The target was the bacterial flagellar secretion chaperone FliS: MLCSKQQALYAYTQTRISSIEHPLDPIIMLYESSIEALGKAVEAIREKDIQRKIRYIDKAIAILEGLLSSLNTEVGGEIALNLQELYLYMIKELTTANIKNDTAKVEHVTTLLKELKEAWTQIRLEFKSNQ

The starting antibody Fv, numbered sequentially along each chain, was: VH: QVQLQQSGADLVRPGASVKLSCTASGFTFTISSIHWVKQRPEQGLEWIGRILLVFFFSKYAPKFQDKATLTADTSSNTAYLQLSSLTSEDTAVYYCGRRPDLDSWGQGTTLTVSS VL: DIVMTQSQKLMSTSVGDRVSITCKASQIVDNYLAWYQQKPGQSPKPLIYLASNRFTGVPDRFTGSGSGTDFTLTINNVQSDDLADYFCLQSYSTPYTFGAGTKLELK

A model of the two together, with the target as the first chain:
Amino acid sequence: MLCSKQQALYAYTQTRISSIEHPLDPIIMLYESSIEALGKAVEAIREKDIQRKIRYIDKAIAILEGLLSSLNTEVGGEIALNLQELYLYMIKELTTANIKNDTAKVEHVTTLLKELKEAWTQIRLEFKSNQ
Amino acid sequence: QVQLQQSGADLVRPGASVKLSCTASGFTFTISSIHWVKQRPEQGLEWIGRILLVFFFSKYAPKFQDKATLTADTSSNTAYLQLSSLTSEDTAVYYCGRRPDLDSWGQGTTLTVSS
Amino acid sequence: DIVMTQSQKLMSTSVGDRVSITCKASQIVDNYLAWYQQKPGQSPKPLIYLASNRFTGVPDRFTGSGSGTDFTLTINNVQSDDLADYFCLQSYSTPYTFGAGTKLELK
Repeated sequence: MLCSKQQALYAYTQTRISSIEHPLDPIIMLYESSIEALGKAVEAIREKDIQRKIRYIDKAIAILEGLLSSLNTEVGGEIALNLQELYLYMIKELTTANIKNDTAKVEHVTTLLKELKEAWTQIRLEFKSNQ
Repeated sequence: QVQLQQSGADLVRPGASVKLSCTASGFTFTISSIHWVKQRPEQGLEWIGRILLVFFFSKYAPKFQDKATLTADTSSNTAYLQLSSLTSEDTAVYYCGRRPDLDSWGQGTTLTVSS
Repeated sequence: DIVMTQSQKLMSTSVGDRVSITCKASQIVDNYLAWYQQKPGQSPKPLIYLASNRFTGVPDRFTGSGSGTDFTLTINNVQSDDLADYFCLQSYSTPYTFGAGTKLELK
């Protein structure tokens, strides 16, 4: 049975297109981009700028949908299924936040993304070490 | 209703190991993180670490890396804190909490390490 | 490690007063700061997350403010039920760290 870190890596092995970079680098970049977008969405809500809020929340949702559709649940095992459930939860929370202008829900999803990004970064470092 | 139910008080001898449990209900366990916190009157609250259930990936505060092991069982929605090589310094109340902002806390488990 | 300093260990107040409890981080933690209330023999009760948001069920007389390094929990119209210990927590960077606490008591 693959260890959980190998399962996490295999959840996204098919998303590596033609790169000499580490396979997790595009995933980590997408996380960074969604975190940035959600920060701007919170600013937009506080400024009552509805069009900017929608733009930035929609950007984060689109990134999450891309991360979701790129999962390889056949190879990634339980980790890929857990990620699928989590991304669907985040999309639901952001959709509700978009309707209700709920900065707390946006910041909640941001906290989850930061925690996941930390974990991906650690996995990236360990696989580099174990080549 | 979000609940974290912890195992009961425990009295153990120095040098032994103990495994404390934290059973979750009222939220989706597999997409959450469970954090563990140690409380002693003179040392206050100390974050031990957390297990991220999506990956079953644990992160520890440096002072607990050789003391604590965090695991979980998704079939029973239970997180575990195992403490090894117990000493009197491990006598404390141990809490589990949900998420980095600890938006729910267990009731605490009192561990007494006594010779 | 980020050190969280609550400079007031003990604060005396009267019912009806307004009190401010401070928490200072040794480094920037943006708004990843939470506040907790704890009474003897009980687990901590969540009050504030992300510097300024009340957890569900927390009375609006509790307000959180600040960002970066300097944070304040303000209790308006203090009631006898508010007499407890108050702790801050940063969740910006691991290891997460707590302040040493501020005990609020009656004069």

All structures and changes in binding described here were predicted by computation, not measured.

The first mutant changed L to R at heavy position 52 and R to Y at heavy 99. Heavy L52 had packed against target E115 and L116, and heavy R99 had hydrogen-bonded to target Y89 and H108. The change was predicted to hurt binding severely. No reliable pose emerged, so neither mutation could be singled out, and the starting design remained the incumbent.

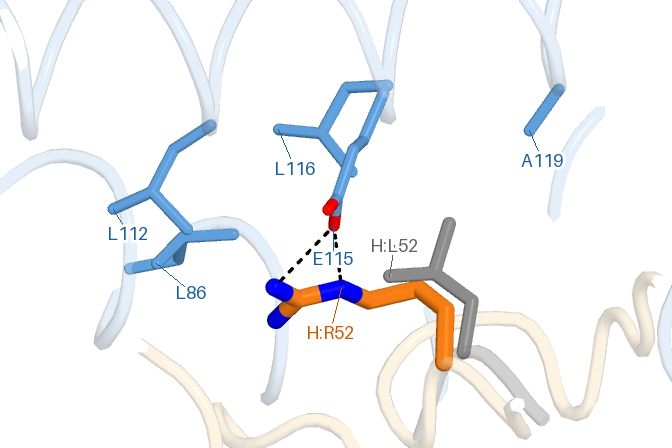
Heavy L to R at 52 is shown near target E115 and L116, with the old side chain gray, the new one orange and target residues blue. In every panel, a dashed line is a polar contact in that particular model; the text counts only contacts that most of the models share.

The next mutant changed F to M at heavy 55, in CDR-H2. The phenylalanine had lain against target A8, I79, L83, L116, A119 and W120, its backbone hydrogen-bonded to target S4. Introducing methionine raised predicted binding, and this mutant became the incumbent. Heavy M55 retained only L116, A119 and W120. A flexible hydrophobic chain may have fitted this nonpolar patch more easily than a rigid ring, although the contacts alone did not explain the gain.

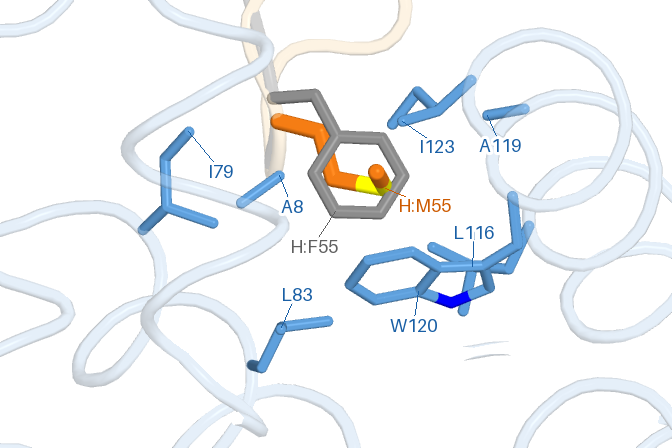
Heavy F to M at 55 is shown with target L116, A119 and W120.

P to W at heavy 100 was paired with Y to T at light 32. The proline had packed against target T111 and E115, and the tyrosine against target K114. The binding outlook was likely positive, and both mutations were carried forward. Heavy W100 kept the proline's partners and added packing and a hydrogen bond with target H108, while light T32 made no lasting contact. Hydrogen bonding to target E115 shifted from heavy S33 and H35 to light Y96. The indole's greater reach plausibly drove the gain, though it was not tested alone.

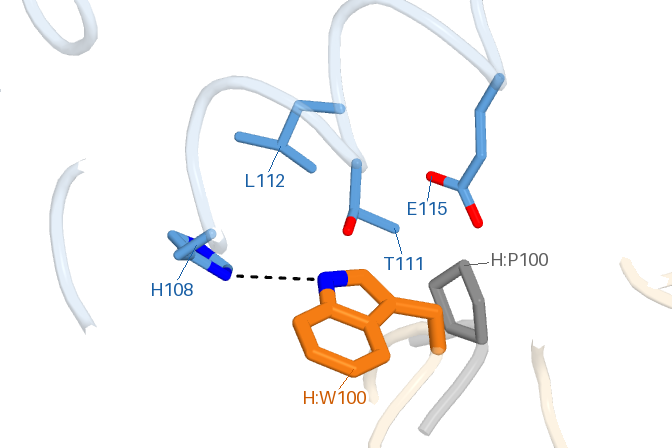
Heavy P to W at 100 is shown with target H108, T111 and E115.

Another mutant combined L to F at heavy 53, F to A at heavy 57 and L to S at light 50. These residues had, respectively, grazed target N82, covered target K5, A119, Q122 and I123, and packed against target A104 and E107. Afterward, predicted affinity was much lower. The alanine and serine gave up most of that packing, probably through being too short, and heavy W100 lost its hydrogen bond to target H108.

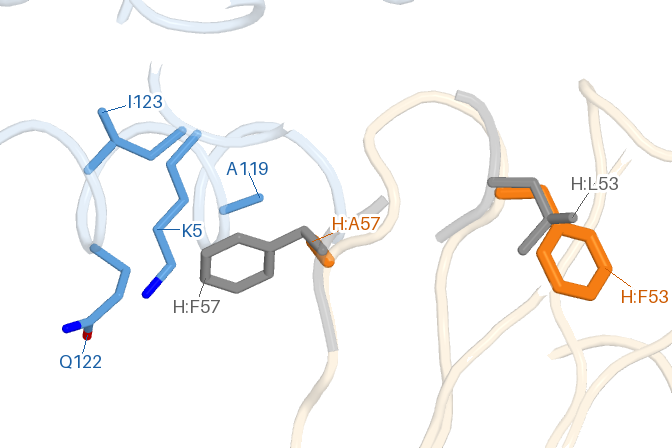
Heavy F to A at 57 and L to F at 53 are shown with target K5, A119, Q122 and I123.

Three heavy mutations followed: T to Y at 30, I to V at 31 and F to K at 57. Heavy T30 had brushed target N82 and E85, heavy I31 had packed against target E85, L86 and Y89, and heavy F57 lay over the patch around target A119. The change was expected to hurt binding greatly. No dependable complex was modelled; reduced hydrophobic packing at 31 and 57 was one possible cause.

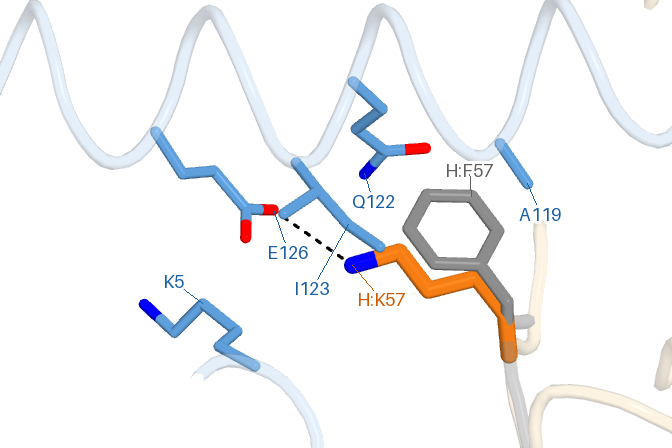
Heavy F to K at 57 is shown with target K5, A119, Q122 and I123.

V to F at heavy 54 was tested with M to R at heavy 55. The valine had packed against target N82, L83 and L86, with a backbone hydrogen bond to N82, beside the methionine's nonpolar patch. Introducing the pair sharply lowered predicted binding. The pose was unresolved, perhaps because the ring crowded the site or the charge was poorly accommodated among hydrophobic residues.

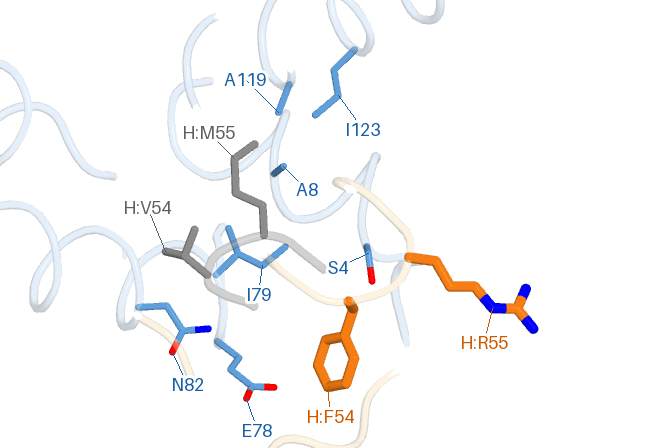
Heavy M to R at 55 and V to F at 54 are laid onto the earlier design's pose near target I79, N82 and A119.

I to R at heavy 31 was combined with L to F at heavy 53. The isoleucine had rested on target E85, L86 and Y89, while the leucine only skimmed target N82. The binding outlook was likely strongly negative. Heavy R31 preserved the packing and added a salt bridge to E85, but heavy W100 and light Y96 both lost contact with target E115. A new charge pair was thus no guarantee of improvement.

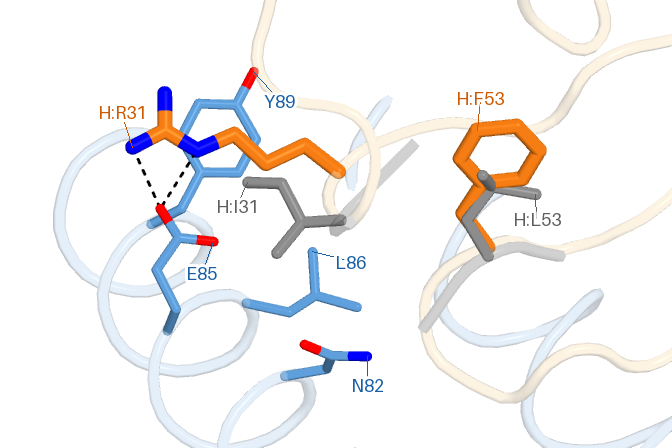
Heavy I to R at 31 and L to F at 53 are shown with target N82, E85, L86 and Y89.

L to F at heavy 53, the residue at the edge of target N82, was then tested alone. After this mutation, modelled affinity was far lower. The phenylalanine remained peripheral, yet heavy W100 again lost its packing on target E115. Local contacts did not explain the drop, which may have reflected a disturbed CDR-H2 conformation. This mutation could have accounted for both earlier losses that included it.

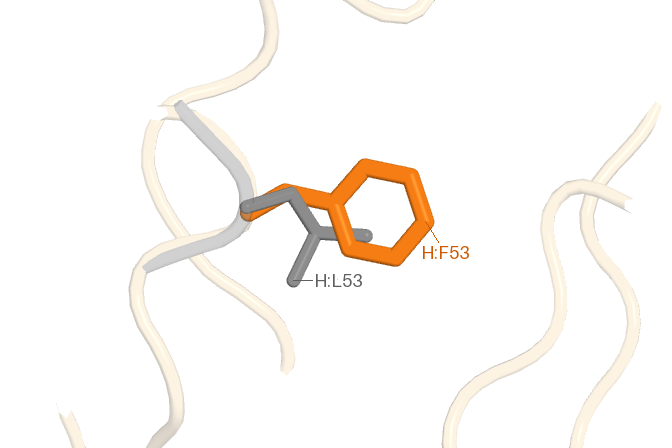
Heavy L to F at 53 is shown, with no target residue close enough to draw.

The following mutant changed W to K at heavy 100, where the tryptophan had engaged target H108, T111 and E115. The change was predicted to hurt binding substantially. Lysine kept T111 and E115 and formed a salt bridge with target E118, but lost H108; light Y96 also lost its bond to E115. A broad ring reaching H108 apparently mattered more than another charge.

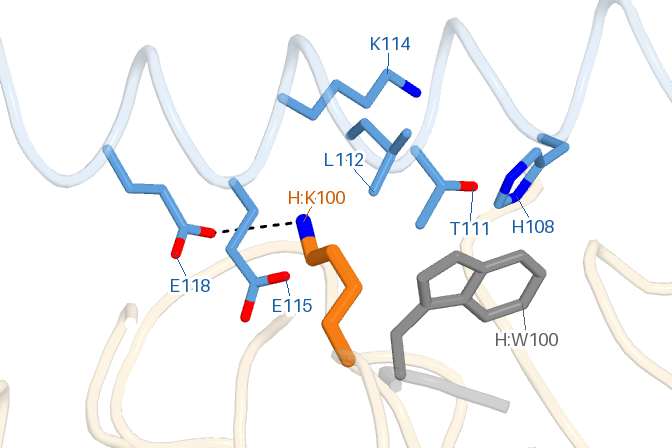
Heavy W to K at 100 is shown with target H108, T111, E115 and E118.

L to Y at heavy 52 was paired with Y to P at light 96. Both original residues had met target E115, the leucine by packing and the tyrosine by a hydrogen bond. Introducing these mutations lowered predicted binding drastically. No trustworthy pose was obtained. Proline could not donate that bond, and tyrosine, like arginine earlier, may have been too large for heavy 52.

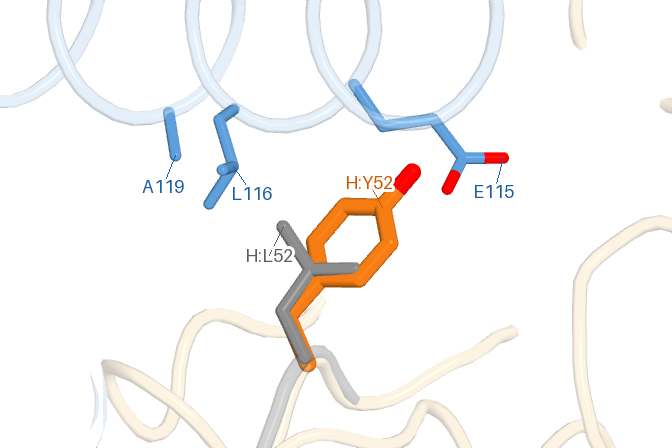
Heavy L to Y at 52 is shown with target E115, L116 and A119.

T to N at heavy 28 altered a CDR-H1 residue that had made only glancing contact with target E85. The binding outlook was likely neutral, and the incumbent was retained. Asparagine gained a hydrogen bond to E85, which at the interface rim may simply have replaced bonds to water.

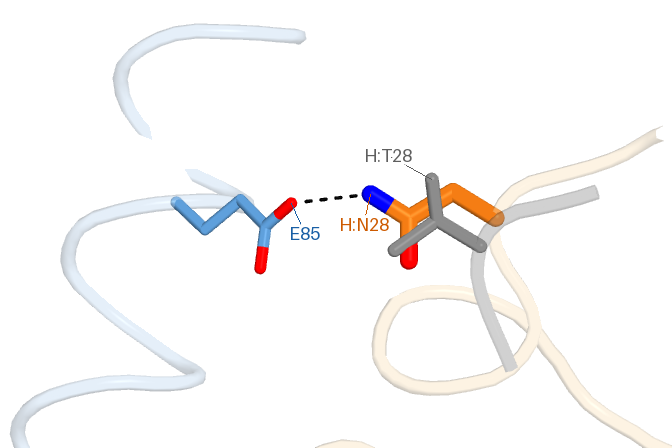
Heavy T to N at 28 is shown with target E85.

The next mutant carried V to I at heavy 54, F to L at heavy 57 and L to P at light 50. The originals had packed around target L83, A119 and A104, respectively. With these substitutions, computed affinity was much lower. No credible pose remained to show why, although proline could have distorted CDR-L2 and leucine offered less surface than phenylalanine.

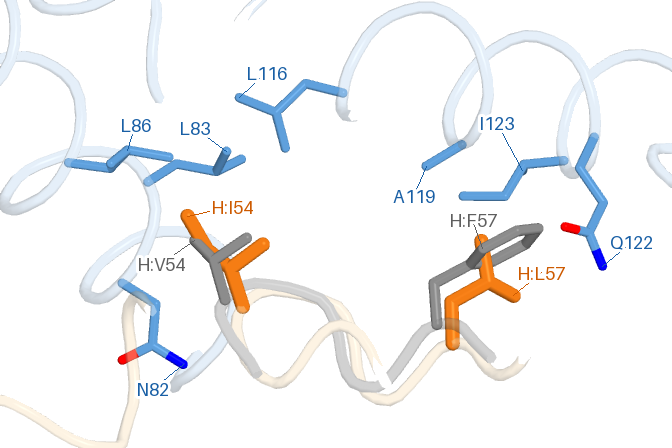
Heavy V to I at 54 and F to L at 57 are shown with target N82, L83, L86, A119 and Q122.

T to N at heavy 28 was retested with R to D at heavy 99 and L to V at light 33. The threonine had grazed target E85, the arginine had hydrogen-bonded to target H108, and the leucine had no persistent contact. The change was predicted to hurt binding. Heavy N28 again bonded to E85, light V33 stayed off the target, and heavy D99 lost H108. The aspartate was the likeliest cause, being short and negatively charged near an acidic surface.

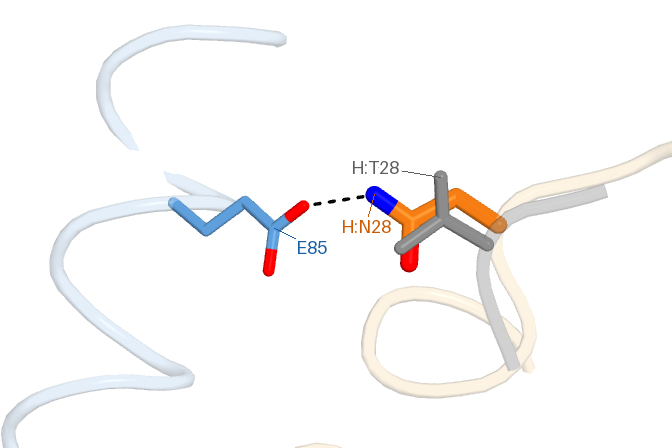
Heavy T to N at 28 is shown beside target E85.

V to S at heavy 54 was combined with D to N at light 30 and T to Y at light 32. The valine had contacted target N82, L83 and L86; neither light residue had held a steady contact. Introducing all three raised predicted binding, and they were carried forward. Heavy S54 kept only the backbone bond to N82, and light N30 stayed off the target. The restored light Y32 hydrogen-bonded to target E107. That bond, or the removal of a negative charge, may have outweighed the contacts that heavy W100 and light Y96 lost with target E115.

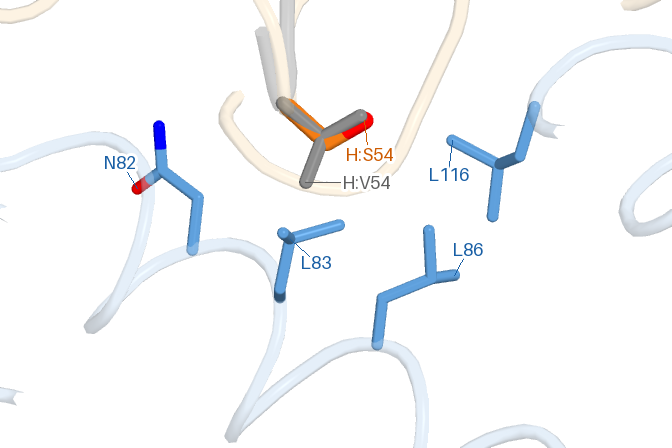
Heavy V to S at 54 is shown with target N82, L83 and L86.

Another mutant changed M to V at heavy 55, F to L at heavy 56 and N to Q at light 31. The methionine had packed against target L116, A119 and W120, the phenylalanine against target E78 and I79, and the asparagine had bonded to target E107. The binding outlook was likely neutral, so the incumbent stood. Heavy V55 met target L83 and L116, heavy L56 moved to target S4, and light Q31 merely brushed target R46. Alternative hydrophobic packing seemed to be tolerated here.

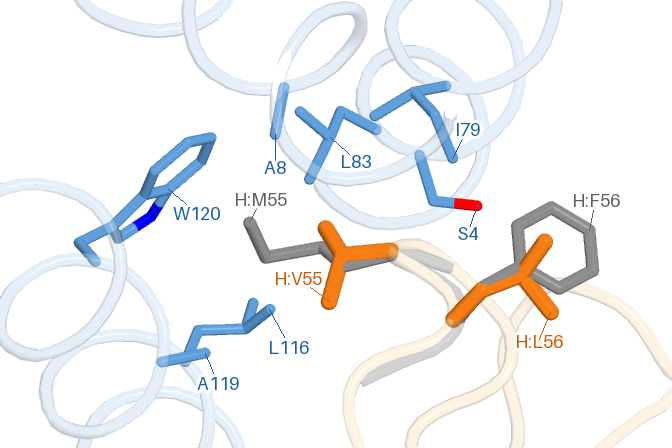
Heavy M to V at 55 and F to L at 56 are shown with target S4, I79, L83 and L116.

Three heavy mutations were then combined: T to V at 28, R to N at 50 and S to N at 54. The threonine had skimmed target E85, the arginine had packed on target E115 and formed a salt bridge with target E118, and the serine's backbone had bonded to target N82. Afterward, predicted affinity was far lower. Heavy V28 remained marginal and heavy N54 kept the backbone bond, although heavy L53 lost its own bond to N82. Heavy N50 scarcely reached E115, making the missing salt bridge the most plausible cause.

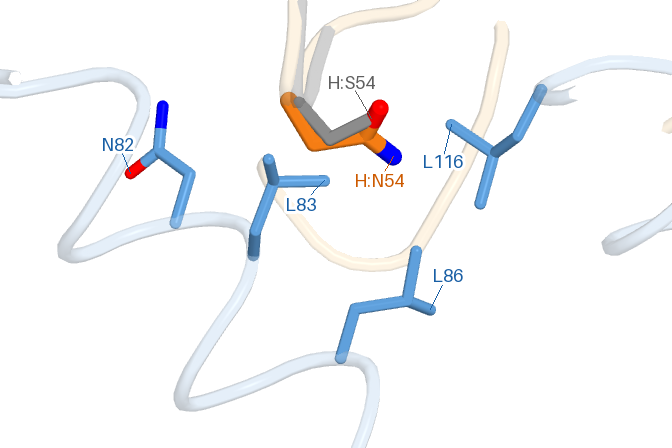
Heavy S to N at 54 is shown with target N82, L83 and L86.

T to N at heavy 28 and L to V at light 33 were tested with S to V at heavy 54. The threonine had lightly touched target E85, the leucine had no stable contact, and the serine was backbone-bonded to target N82. The change was predicted to be neutral for binding and was not kept. Heavy N28 bonded to E85 and heavy V54 regained packing on target N82, L83 and L86, while heavy L53 lost its bond to N82. Serine and valine thus appeared roughly interchangeable, suggesting that the earlier gain arose in the light chain.

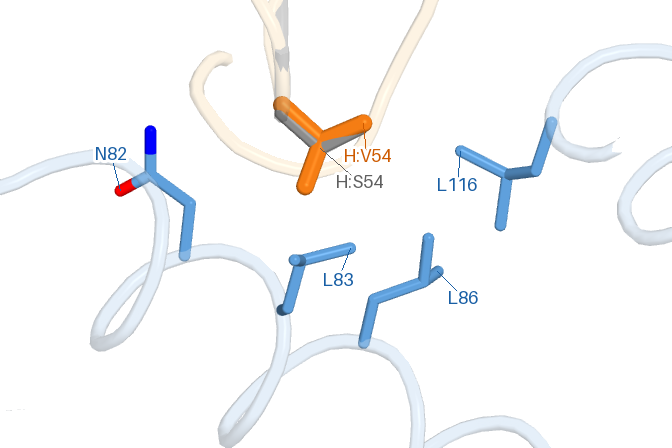
Heavy S to V at 54 is shown with target N82, L83 and L86.

The best design differed from the start by F to M at heavy 55, P to W at heavy 100, V to S at heavy 54 and D to N at light 30. It had a confidently modelled interface and was predicted to bind far better than the start: VH: QVQLQQSGADLVRPGASVKLSCTASGFTFTISSIHWVKQRPEQGLEWIGRILLSMFFSKYAPKFQDKATLTADTSSNTAYLQLSSLTSEDTAVYYCGRRWDLDSWGQGTTLTVSS VL: DIVMTQSQKLMSTSVGDRVSITCKASQIVNNYLAWYQQKPGQSPKPLIYLASNRFTGVPDRFTGSGSGTDFTLTINNVQSDDLADYFCLQSYSTPYTFGAGTKLELK

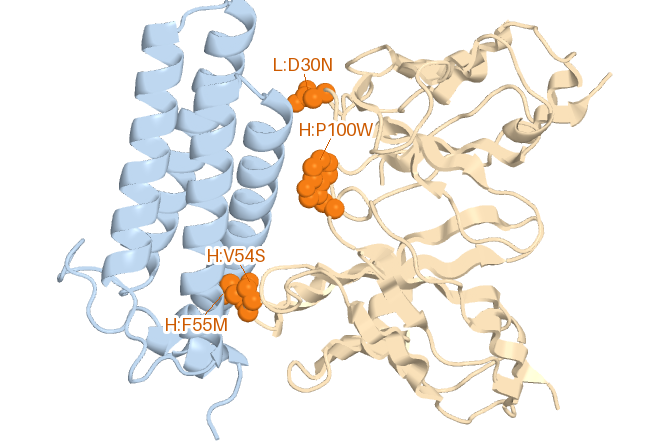
The final complex is shown with the target pale blue, the binder pale orange and side chains differing from the start as orange spheres.

Overall, the predictions favored a hydrophobic CDR-H2 against the FliS helices, with methionine at heavy 55 on target L116, A119 and W120. Phenylalanine at heavy 57, leucine at heavy 52 and light 50, and isoleucine at heavy 31 also persisted, though their replacements were tested only in combination. Heavy 54 accepted serine or valine, both preserving the backbone bond to target N82. Target H108 and T111 were best served by tryptophan at heavy 100, with arginine at heavy 99 alongside. The acidic residues appeared to suit arginine and lysine at heavy 50 and 59, opposite target E118, and a hydrogen-bond donor at light 32, opposite target E107.

The clearest substitutions to avoid were phenylalanine at heavy 53 and lysine at heavy 100. Evidence from combined mutations also argued against larger residues at heavy 52, a charge at heavy 55, loss of either arginine, and proline at light 50 or 96. An extra hydrogen bond to target E85 at the rim brought no predicted benefit.